Mutating a nanobody against the acetyltransferase NatE

An arginine on a strand of the target, lying near an aspartate from a helix, marked the site this nanobody was modelled against. The target was N-terminal methionine N(alpha)-acetyltransferase NatE, possibly a single domain of the full protein. All the structures and changes in binding described here came from computation, and none was measured.

Target sequence: MIELGDITPHNVKQLKKLNSVIFPVSYNEKFYKDVLTSGDYAKFAFYNDIIVGGVCCRVDSSDNRRRLYIMTLGCLAAYRCLGIGTVMLKHVLKLAETDGHIDSVYLHVQINNDTAMAFYKNFGFEVIETKSSYYKRIEPSDAYVLEKKLK

Starting nanobody: EVQLLESGGGLVQAGDSLRLSCAASGRTPSFNMMGWFRQAPGKEREFVAAINWDGSSTYYADSVKGRFTISRDNAKNTVYLQMNSLKPEDTAIYYCAAEDPYIGDSLTGEDDADYWGQGTQVTVSS

Residues are numbered sequentially along each chain, with no antibody numbering scheme. In the starting model, the binder's CDR3 made most of the contacts. Its Tyr102 hydrogen bonded to that arginine and aspartate, target Arg58 and Asp34, and rested against target Lys30, Phe31 and Met71. The backbone of binder Pro101, Tyr102 and Gly104 hydrogen bonded to target Asn28, while binder Asp105 and Asp114 formed salt bridges with target Arg137 and Lys136, respectively. Each candidate was compared with the reference, meaning the best design so far, which initially was this starting nanobody.

Mutating Asp111 to Ile in CDR3 was predicted to diminish binding. The aspartate had only grazed target Lys136, and the isoleucine found no stable partner. Elsewhere, binder Gly104 traded its backbone hydrogen bond to target Asn28 for one to the backbone of target Ser26. The mutation may have disturbed the loop, or removed a useful negative charge near a basic part of the target.

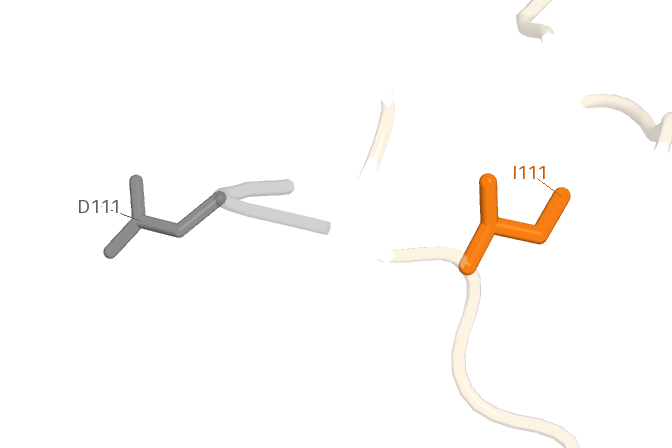
Asp111 to Ile, with the old binder laid onto the new pose, the old side chain gray and the new one orange; target residues, blue in these close-ups, are too distant to be drawn. Only one of the repeated predictions is pictured each time, with dashes for its possible hydrogen bonds; only those that persist from model to model count as bonds in the text.

Tyr102 to Phe, in the middle of the CDR3 contact, ranked far worse and gave no reliable pose. Phenylalanine keeps the aromatic ring but lacks the hydroxyl, the group able to hydrogen bond with target Asp34 and Arg58. Since that is the only chemical difference, ring packing alone was probably not enough here.

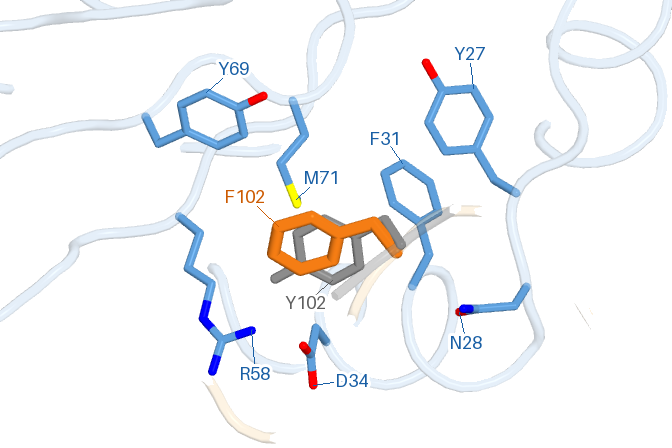
Tyr102 to Phe, shown with target residues including Phe31, Asp34 and Arg58.

With Tyr102 to Gln, the predicted effect was strongly negative, and the binder could not be placed with confidence. Glutamine can donate and accept hydrogen bonds, but it is shorter and more flexible than tyrosine. It presumably could not replace a rigid ring lying against target Phe31 and Met71.

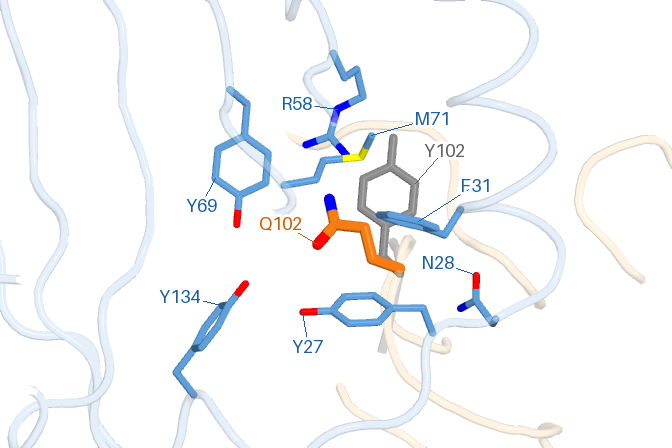
Tyr102 to Gln, with target Phe31, Arg58 and Met71 among the residues drawn.

Tyr102 to Ala was expected to reduce affinity sharply. No dependable pose emerged. A methyl group offers little of tyrosine's packing surface and no polar tip. The backbone atoms that had bonded to target Asn28 were still available, but apparently could not hold the interface without the side chain.

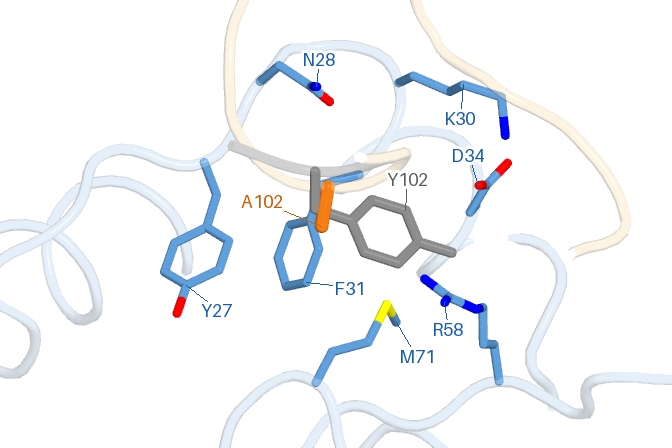
Tyr102 to Ala, near target Asn28, Phe31, Asp34 and Arg58.

The candidate carrying Gly104 to Ser, also in CDR3, ranked worse, and its placement was uncertain. The glycine had hydrogen bonded to target Asn28 through its backbone. Glycine fits tight spaces and adopts backbone angles that other residues find costly, so even a small side chain may have crowded or strained this part of the loop.

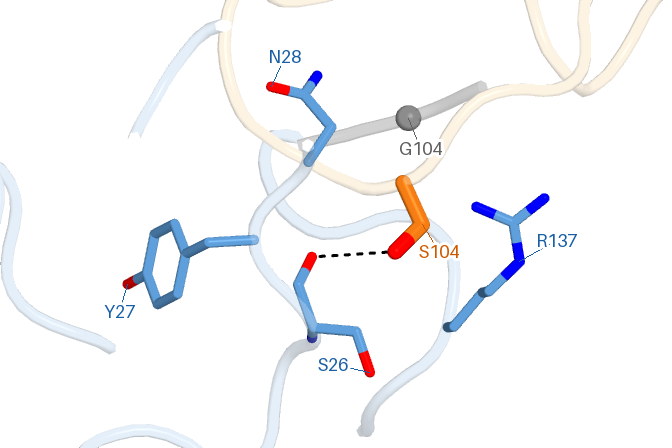
Gly104 to Ser, beside target Ser26, Tyr27, Asn28 and Arg137.

Changing Tyr102 to Ile was predicted to diminish binding greatly, and left the model without a trustworthy pose. Isoleucine is hydrophobic and might in principle suit target Phe31 and Met71. However, it is short and branched where tyrosine is long and flat, and it has nothing to offer the charged groups of target Asp34 and Arg58.

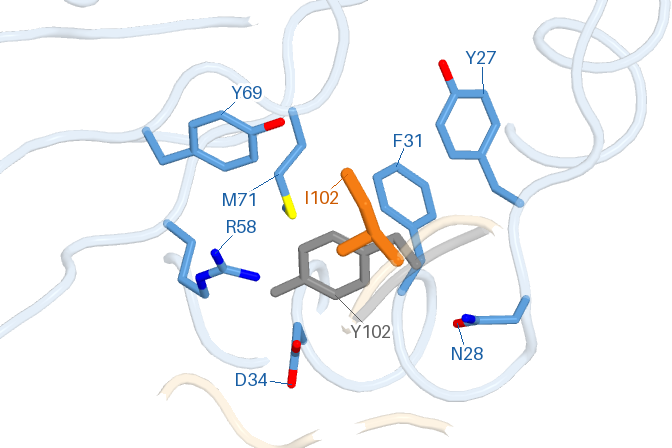
Tyr102 to Ile, shown with target Phe31, Asp34, Arg58 and Met71, among others.

For Asp111 to Tyr, the predicted effect was strongly negative. No pose was convincing, and losing a glancing contact with target Lys136 hardly explained so large a drop. Both replacements at this position removed a negative charge and added hydrophobic bulk, which suggests an indirect role for the aspartate in loop shape or overall attraction.

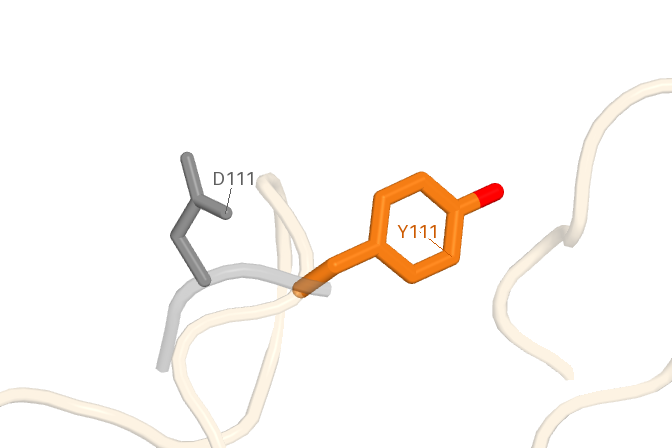
Asp111 to Tyr, with the variant laid onto the earlier design's pose and no target residue near enough to draw.

Tyr102 to His ranked far worse than the reference, with no well-defined binding pose. Histidine is both aromatic and polar, but its ring is smaller and its nitrogens sit closer to the backbone than tyrosine's hydroxyl. It probably lacked the reach to link target Asp34 and Arg58.

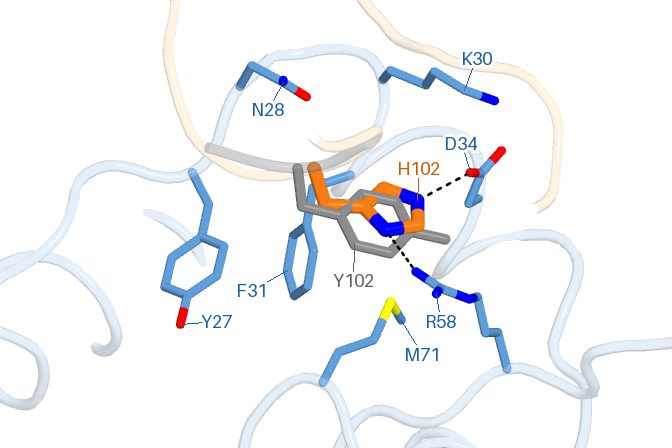
Tyr102 to His, with target residues including Lys30, Phe31, Asp34 and Arg58.

A large loss of affinity was predicted for Tyr102 to Ser, whose pose was also unreliable. Serine supplies a hydroxyl without the ring that carries it out toward target Asp34 and Arg58. Taken with the phenylalanine result, this suggested that the site needed the ring and the hydroxyl together.

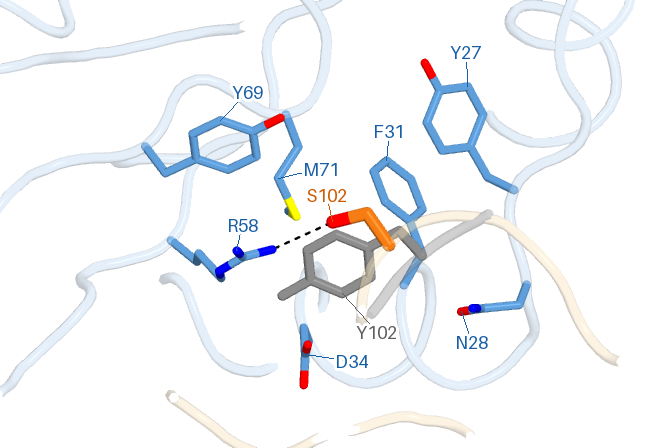
Tyr102 to Ser, near target Phe31, Asp34, Arg58 and Tyr69.

Gly104 to Gln was expected to reduce affinity. The model did not settle on a pose, so there was no way to tell whether the backbone bond to target Asn28 survived. With a short and a long polar side chain both losing ground, the likeliest reading was that this position favored having no side chain.

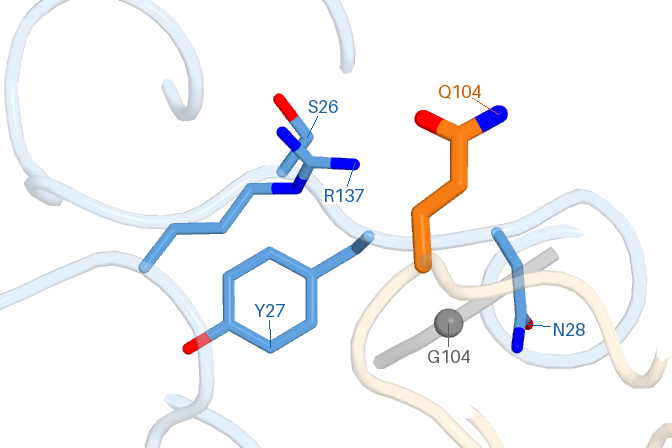
Gly104 to Gln, shown with target Ser26, Tyr27, Asn28 and Arg137.

Ser30 to Leu, in CDR1, left predicted binding essentially unchanged. The binder's serine had only brushed target Lys30, whereas the leucine hydrogen bonded to it through the backbone. Such a bond does not use the leucine side chain, and it brought no clear benefit. The starting nanobody remained the reference.

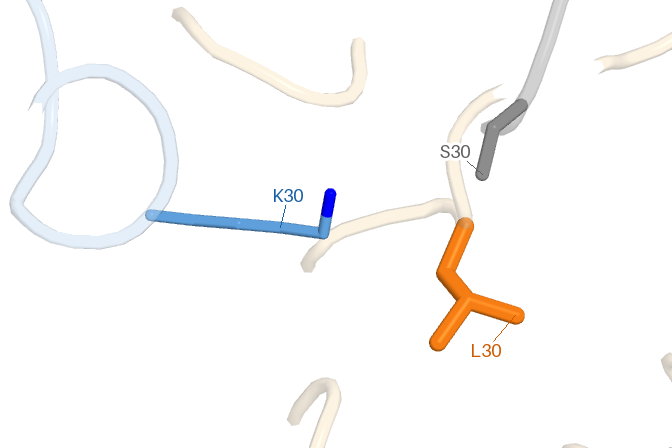
Binder Ser30 to Leu, next to target Lys30.

Glu99 to Gln, near the start of CDR3, was predicted to boost binding. Neither residue made a lasting contact with the target, but binder Asp114 gained a salt bridge to target Arg137. Replacing a carboxylate with an amide of similar size may have eased repulsion within this acidic loop and let it settle differently, though the contacts did not establish that. This candidate became the reference.

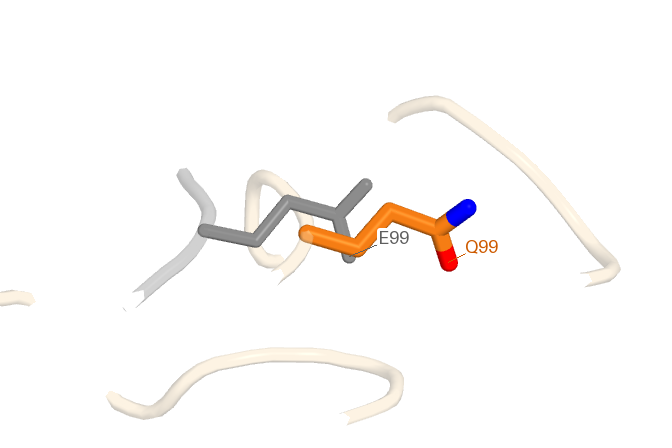
Glu99 to Gln, with no target residue close enough to be drawn.

On that background, Trp53 to Glu in CDR2 ranked worse. The tryptophan had lain against target Lys30 and Lys33 on the helix. Glutamate still touched Lys30 and formed a salt bridge with it, but lost Lys33. Lysine has a long hydrocarbon stem beneath its charge, and covering those stems with a broad ring was probably worth more than a salt bridge competing with water. Trp53 was kept.

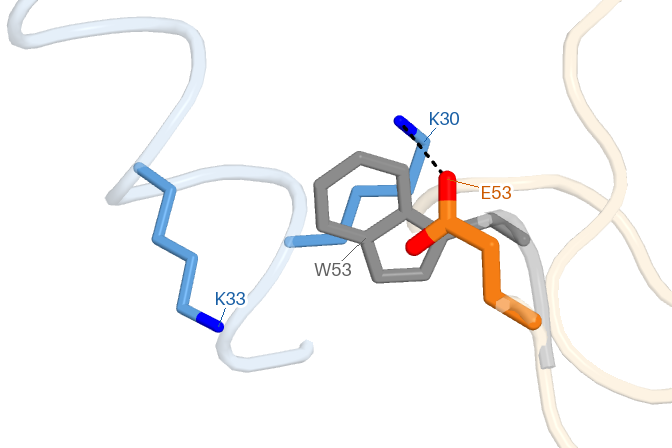
Trp53 to Glu, beside target Lys30 and Lys33.

Asp100 to Glu, in CDR3, was expected to enhance affinity. The aspartate had contacted target Tyr134 in the starting model, but in the Gln99 reference it merely skimmed target Asn28. Glutamate formed a salt bridge with target Lys131 and packed against Tyr134, most likely because its extra methylene carried the same charge farther.

The surrounding contacts shifted too. Binder Arg27, Trp53 and Tyr102 picked up packing with target Arg67, Glu29 and Tyr69, respectively. Binder Ile103 lost target Val25, and binder Asp114 lost its packing on target Lys136 and its recent salt bridge to target Arg137. This candidate, carrying both Gln99 and Glu100, became the reference.

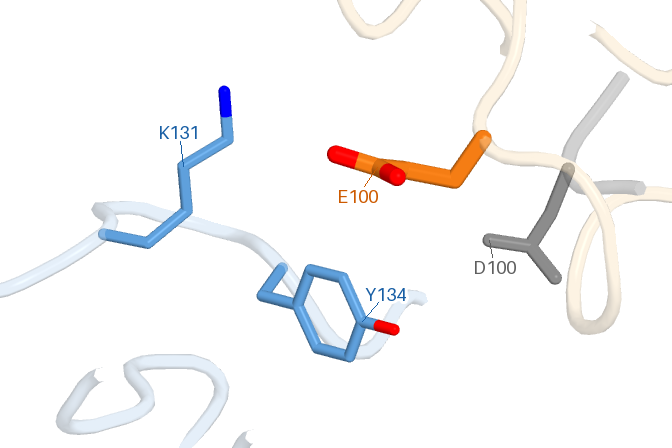
Asp100 to Glu, shown with target Lys131 and Tyr134.

The predicted effect of Glu100 to Ser was negative. Serine held no steady contact with the target, so the Lys131 salt bridge and the packing on Tyr134 disappeared, and binder Ile103 also lost its contact with Tyr134. Together with the aspartate comparison, this pointed to a side chain with enough length to reach, probably helped by a negative charge. Glu100 stayed.

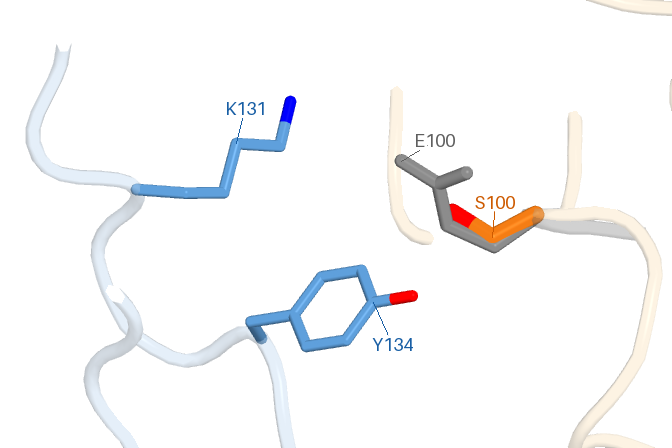
Glu100 to Ser, shown with target Lys131 and Tyr134.

The best design overall carried Glu99 to Gln and Asp100 to Glu. It ranked far better than the starting nanobody, although its predicted interface was only moderately confident.

Final nanobody: EVQLLESGGGLVQAGDSLRLSCAASGRTPSFNMMGWFRQAPGKEREFVAAINWDGSSTYYADSVKGRFTISRDNAKNTVYLQMNSLKPEDTAIYYCAAQEPYIGDSLTGEDDADYWGQGTQVTVSS

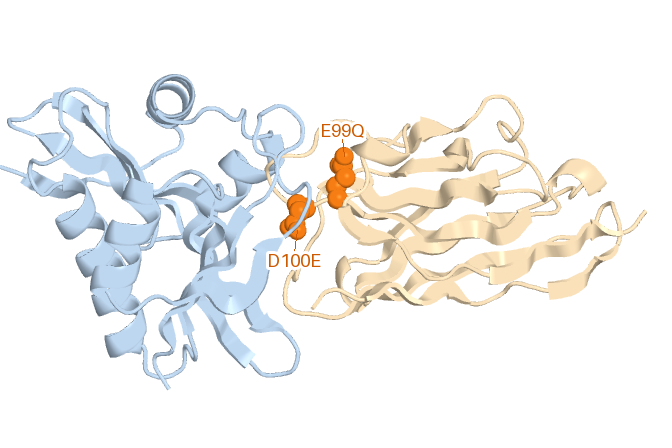
The whole final complex, with the target pale blue, the binder pale orange and the side chains that differ from the start as orange spheres.

Against this target, the predictions favored above all a tyrosine at binder position 102, with its ring against target Phe31 and Met71 and its hydroxyl toward target Asp34 and Arg58. They favored glycine at 104, in the stretch of backbone that bonded to target Asn28, and glutamate at 100 to reach target Lys131 and Tyr134. A broad aromatic side chain suited 53, beside target Lys30. With little or no direct contact, neutral glutamine was preferred at 99 and aspartate at 111, while 30 accepted either serine or leucine. Binder Ile103, Asp105, Asp114 and Tyr115 also engaged the target, but were never varied.

The changes to avoid, by the same predictions, were giving up the ring or hydroxyl at 102, adding a side chain at 104, shortening 100, putting hydrophobic bulk at 111, and trading the tryptophan's packing at 53 for a salt bridge.